Student: The site on this bacterial target, annotated as a twin-arginine translocation pathway signal protein, mixes greasy side chains with charged ones. How does a minibinder cover the first kind while accommodating the second?

The target sequence: MISRRDALQRLTLLLGGALSAQLTAGVLGQVINLGPSVPISAAQQKLLTELADTIIPTTDTPGAKAAGAEQFIIRVMRDCYVLEDQEAFYAGLSKLEDDCHRLHNQSFVDLDAPRRHELVKQTAISNKAFFHRLRELTVTGYFCSEIGATKALEYLPIPGRFEGDVPFKPGQKAWAL

The starting binder: GFHIPKEFFPGFQTLEEALIYVKEILEDRIRELERKGSPEKKIQTFKSLKKKIEARMKKVFNG

A model of the two together, with the target as the first chain:
């Protein structure tokens, strides 16, 4: 029987704060034999971080950035997707950045929150496959993370529709809207 | 508090529904990798994540 603590520790090692180091060195001491993979730059990693946090924003509670969702995306893309799928995903990321430069003459990470939101909204329409994959990975990474495992339980307890655009007061549970 | 802007929102209303949404994503990825003949190690990572989510669903269901 795996206790809750043991399950969280195993999943934290696989998914959470040490996830990047352990996936790089091999999950639980095993090297995942990846074959060819798409390299990602520091700039692309920053872009993914802020994109994920646009989908699950940091508020008075942690968002996808604090959950390490970008590290989850990077590792799962490298370890769990075939090269073709990796190429398509990172091409979508590049297209978003190119669109950002064309529309705003700035990198996405340099935009304010309203402009980030609008660009992601436009991407959800113009590049649906990329957006859907990005959203799936972000939400999955969030709920598989240590923060999602603990903080989401504190902030998703009440039946009913939550409103993504309703401001929250500090300390107020998200689902109490 | 936790929220997803409504333009990006996948439609779940409860923690249980969010975990079901995540589980279904992982199942779809497993099926896709199996169809493509991907190495078992890639598939096992998603299976391990699915087991994590299933364990979390049990805790939510049991209170």

Tutor: The binder lays a loop and two helices across the site. All structures and binding effects here are computed predictions, not experimental measurements. Each candidate is compared with the working design, the best so far.

Student: Binder L49, in the second helix, rests against target F72 and C144. What's the verdict on L49V?

Tutor: Unfavorable: predicted binding is far weaker. No reliable pose emerges, so the new contacts are unknown. Valine, shorter and branched near the backbone, may fit this spot poorly.

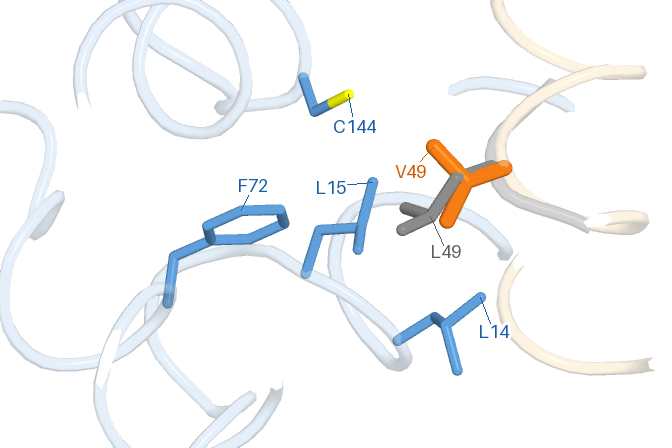
L49V laid onto the earlier pose, with the old side chain gray, the new one orange, and target L14, L15, F72 and C144 blue. The close-ups each come from a single predicted structure, whose polar contacts are dashed; the text follows the consensus of the predictions, so the two can differ.

Student: Binder K41, in the same helix, has no steady partner. Does K41Y bind better or worse?

Tutor: Far better, by prediction, and it becomes the working design. The tyrosine only grazes target N33, L34 and D79, but the binder shifts, bringing its F9 against target I55 and I56. The gain may owe something to that repositioning.

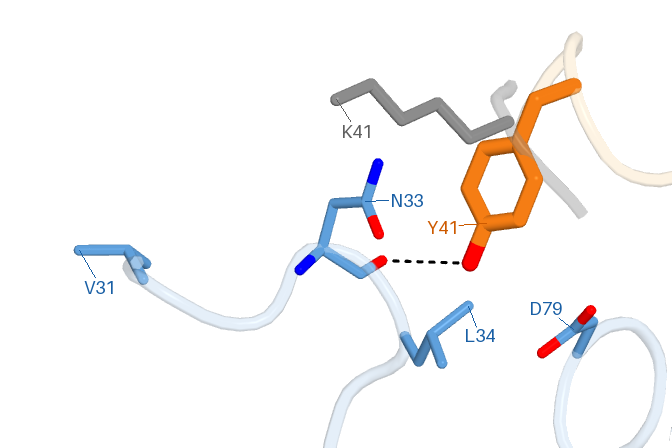
K41Y with target V31, N33, L34 and D79.

Student: Does Y41T, replacing that lightly touching ring, lose or gain affinity?

Tutor: It loses predicted affinity, so tyrosine stays. Threonine finds no lasting contact, suggesting that a hydroxyl without the large ring is insufficient.

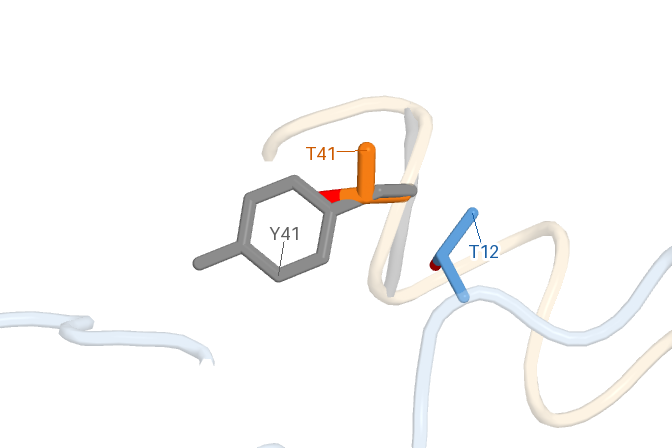
Y41T, with the old binder laid onto the new pose, near target T12.

Student: Binder K52, in the second helix, leans on target C144. Should I worry about K52I?

Tutor: No, modelled binding is about the same, and lysine stays. Isoleucine just brushes C144. Elsewhere, gained and lost contacts may cancel.

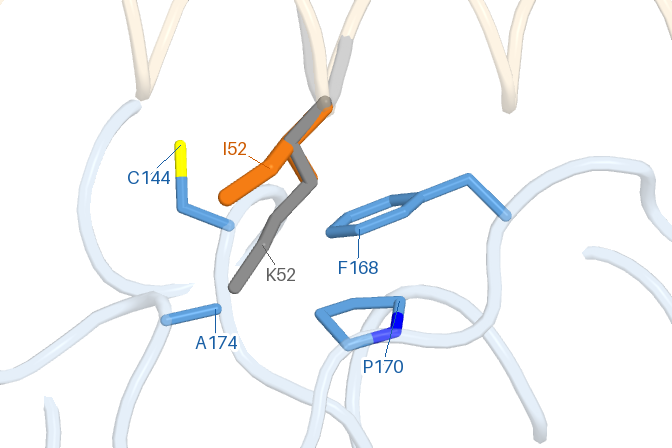
K52I with target C144, F168, P170 and A174.

Student: Binder L26, in the first helix, meets target T140. How does L26F fare?

Tutor: No real difference is predicted, so it isn't kept. The ring also reaches target F72 and C144, but binder K52 loses its hold on C144, perhaps offsetting that.

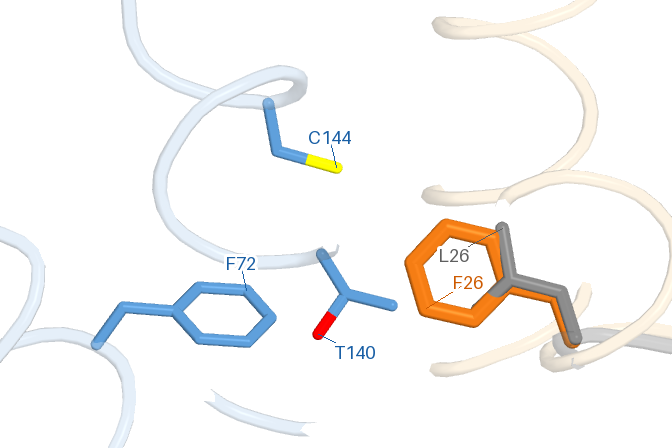
L26F with target F72, T140 and C144.

Student: Binder K59, late in the second helix, touches target L153. Is K59R better or worse?

Tutor: Neither, in the prediction, and lysine remains. Arginine keeps the charge and merely skims target L177, so this position seems peripheral.

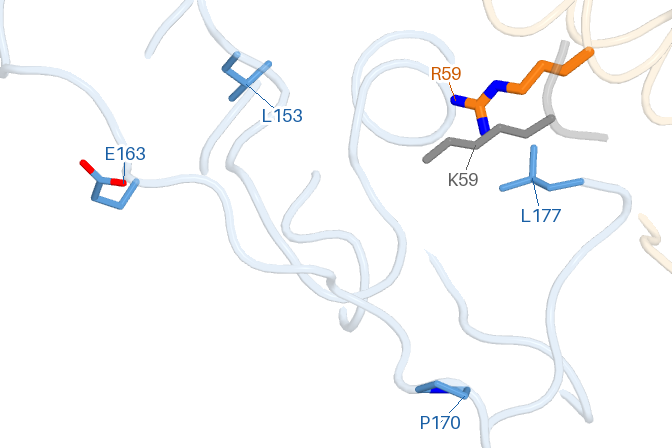
K59R with target L153, E163, P170 and L177.

Student: Binder D28, in the first helix, makes no stable contact. Does D28R lose or gain affinity?

Tutor: It gains predicted affinity and joins K41Y in the working design. Arginine forms a salt bridge with target E136, and binder Y41 now hydrogen-bonds to the backbone of target D79. A long, positive side chain probably suits that acidic neighbor better than a short, negative one.

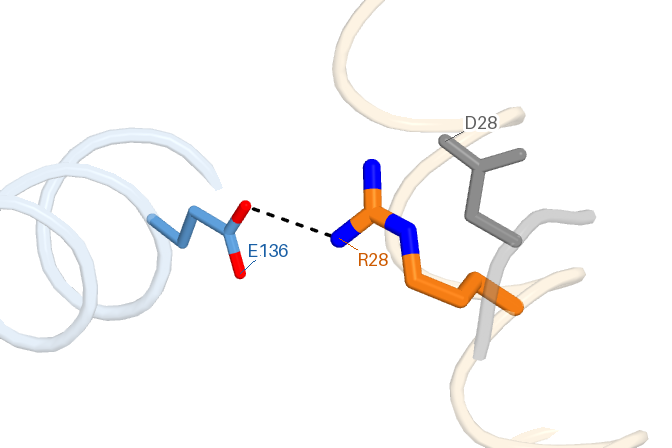
D28R with target E136.

Student: Binder F8, in the loop, nestles among target I55, H117, V120, K121 and F131, while binder K52 now grazes target C144. Could F8D/K52R hurt?

Tutor: Yes, binding is predicted to worsen, so both are dropped. Aspartate contacts only H117, with a hydrogen bond, while arginine presses on C144 and bonds to its backbone. Removing the ring from a largely greasy pocket is the likelier cause, though the pair can't be separated.

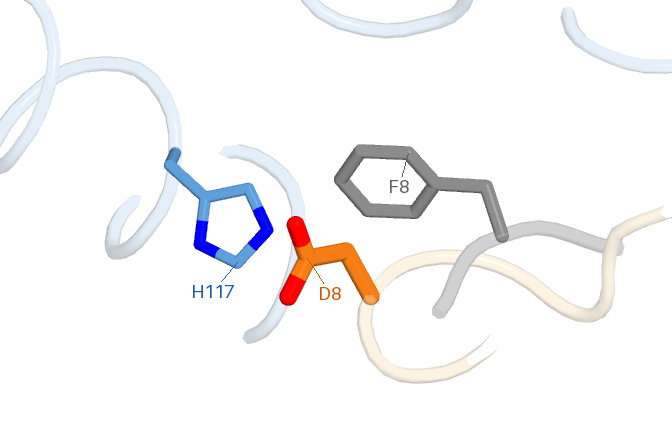
F8D with target H117.

Student: With that light contact to target C144 as the baseline, what's the verdict on K52I in this working design?

Tutor: Indifferent: computed binding hardly moves, and it isn't adopted. Isoleucine touches C144 as faintly as lysine does, so neither seems to contribute much here.

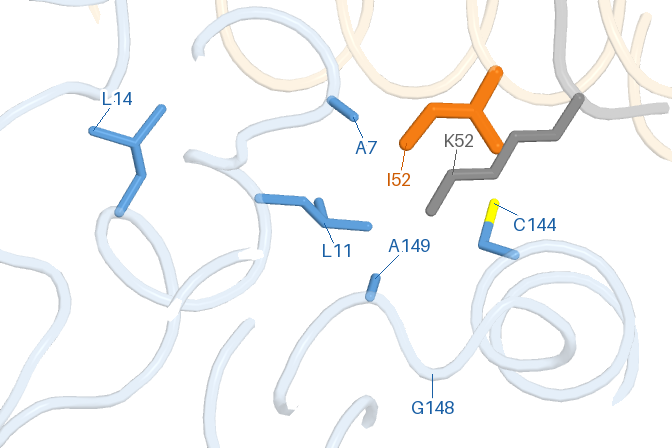
K52I with target A7, L11, L14, C144, G148 and A149.

Student: Binder H3, in the loop, brushes target D60 and T61. Would H3K bind better or worse?

Tutor: About the same, as modelled, so histidine stays. Lysine has no steady partner, but there is apparently little to lose.

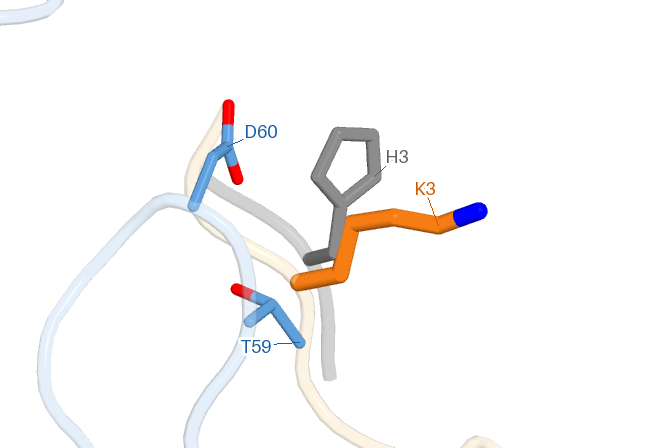
H3K with target T59 and D60.

Student: Binder R28 pairs with target E136, and its neighbor R29 lies against target Y81 and bonds to the backbone of target C80. What does R28D/R29F do to affinity?

Tutor: Predicted affinity falls steeply, and both arginines stay. The salt bridge and backbone bond vanish, phenylalanine settles on target Y81 and L137, and the binder's loop rearranges its contacts. Either change could contribute, though undoing D28R presumably costs something.

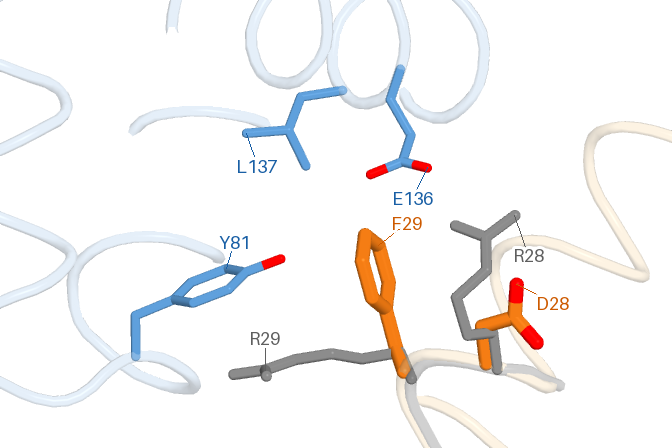
R28D/R29F with target Y81, E136 and L137.

Student: Should I worry about R29K, given that arginine's contacts with target C80 and Y81?

Tutor: No, it is expected to leave binding alone, and it isn't carried forward. Lysine keeps the Y81 contact without the C80 bond, so that bond looks dispensable.

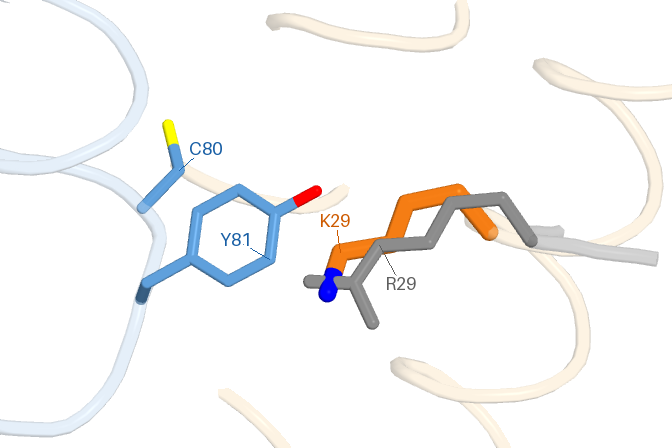
R29K with target C80 and Y81.

Student: And the verdict on R29M, replacing the same arginine?

Tutor: Unfavorable: far weaker predicted binding, so it is set aside. Methionine trades target Y81 for L137, and in the shifted pose binder E7 and F9 lose contacts. A greasy residue here may draw the binder into a poorer position.

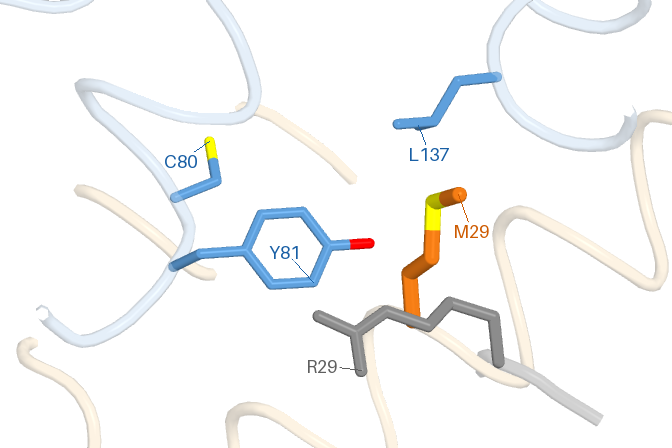
R29M with target C80, Y81 and L137.

Student: Binder R56, in the second helix, skims target F143, W175 and L177. Is R56I better or worse?

Tutor: Neither, by computation, so arginine remains. Isoleucine sits against target A149 and packing grows elsewhere; the contacts don't explain why that brings no benefit.

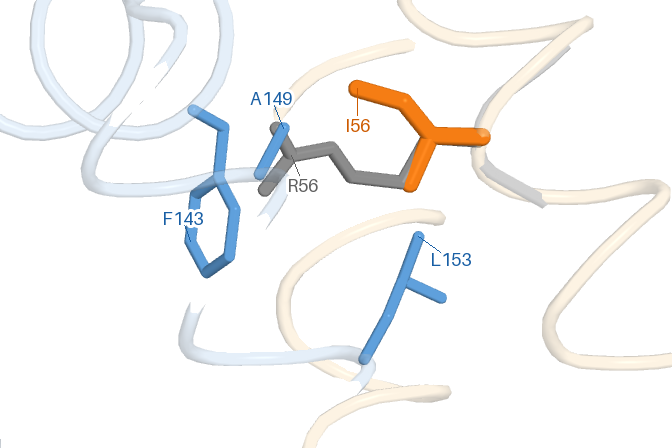
R56I with target F143, A149 and L153.

Student: Binder E7, in the loop, hydrogen-bonds to target H117 and pairs with target K121. Binder K42, in the second helix, touches target C80. Does E7N/K42E lose or gain affinity?

Tutor: It loses a great deal in the prediction and is discarded. There is no trustworthy pose to inspect. Losing the salt bridge or placing an acid near target D79 could be responsible, but neither change is isolated.

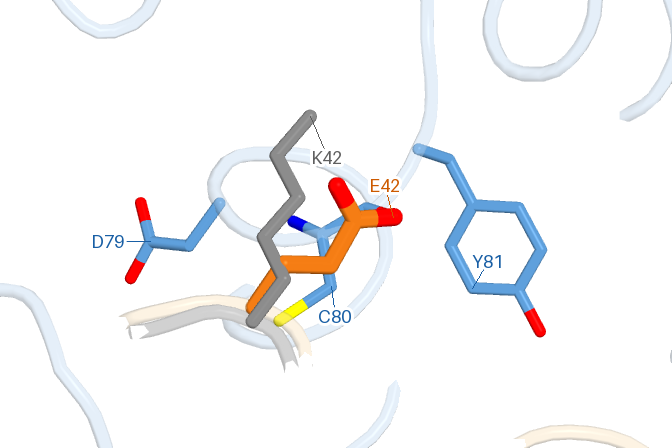
K42E laid onto the earlier pose, with target D79, C80 and Y81.

Student: Is H3M a risk to binding, given the histidine's faint contact with target D60 and T61?

Tutor: No, predicted binding holds level, and the working design stands. Methionine only grazes target T59 and T61, again suggesting a tolerant position.

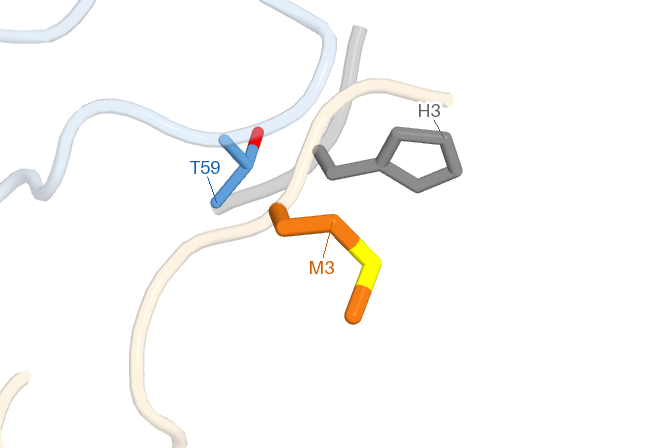
H3M with target T59.

Student: Binder L15, in the first helix, rests on target F143, and binder R29 still engages target C80 and Y81. What's the verdict on L15P/R29E?

Tutor: Indifferent: no real predicted difference, so neither is kept. Proline loses the F143 contact, while glutamate lies against Y81 and hydrogen-bonds to it, despite the like charge of target E136 nearby. Position 29 may need polarity more than positive charge, though the paired change clouds that inference.

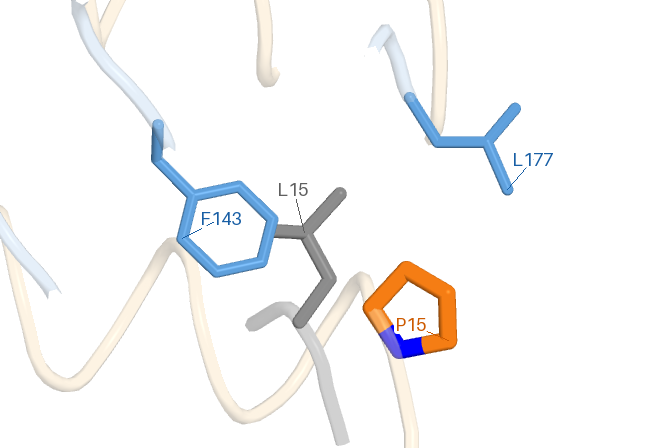
L15P with target F143 and L177.

Student: Binder I4, in the loop, just reaches target V139, and binder L49 contacts target F72 and C144. Does I4V/L49Q bind better or worse?

Tutor: Better: predicted binding improves, and both enter the working design. Valine meets target I56, while glutamine keeps leucine's partners and adds target A18. The pose shifts, and binder Y21 gains a hydrogen bond to target R135. Neither change earns the credit alone, but glutamine may preserve a reach at position 49 that valine lacks.

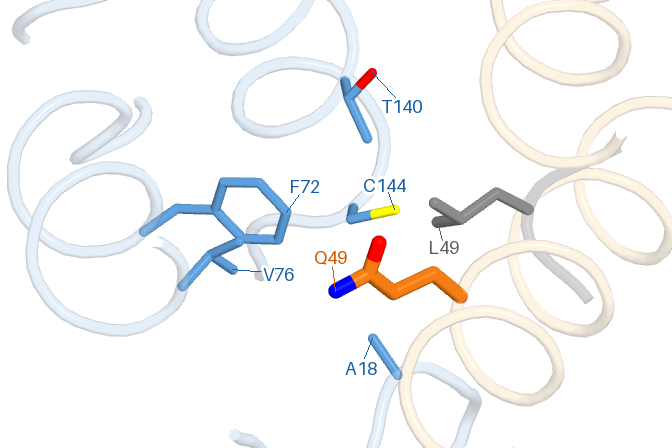
L49Q with target A18, F72, V76, T140 and C144.

Student: Which candidate is best overall?

Tutor: The one carrying I4V/D28R/K41Y/L49Q, predicted to bind far better than the start, with a confidently modelled interface.

Its sequence: GFHVPKEFFPGFQTLEEALIYVKEILERRIRELERKGSPEYKIQTFKSQKKKIEARMKKVFNG

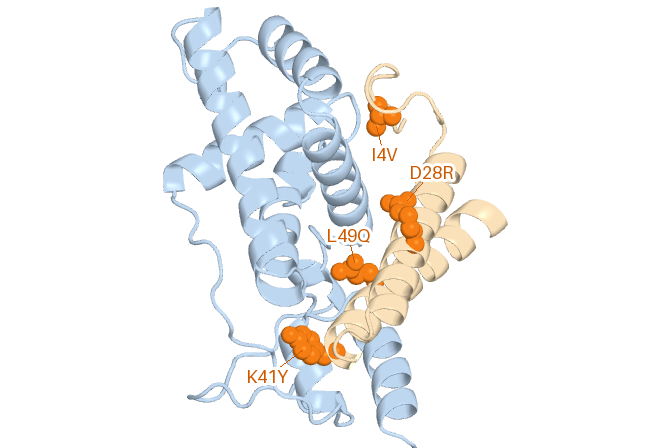
The whole final complex, with the target pale blue, the binder pale orange, and side chains that differ from the start as orange spheres.

Student: So what does this target want from a binder?

Tutor: The predictions favor a greasy loop, with binder F8 in the pocket around target I55, V120 and F131, and binder V4 and F9 against target I56. In the first helix, they favor nonpolar residues over target V139, T140 and F143, arginine at 28 facing target E136, and a long, charged side chain at 29 beside target Y81.

In the second helix, they favor tyrosine at 41, which in the final pose lies against target A21, T24, A25, Q30 and I32, and leucine or glutamine at 49 to reach target F72 and C144. Binder positions 3, 26, 52, 56 and 59 tolerate the single changes tried, without benefit.

The predictions argue against valine at 49, threonine at 41 and greasy residues at 29. Less certainly, because those changes come in pairs, they also disfavor removing the binder's F8 ring or E7 charge, or putting an acid at 42.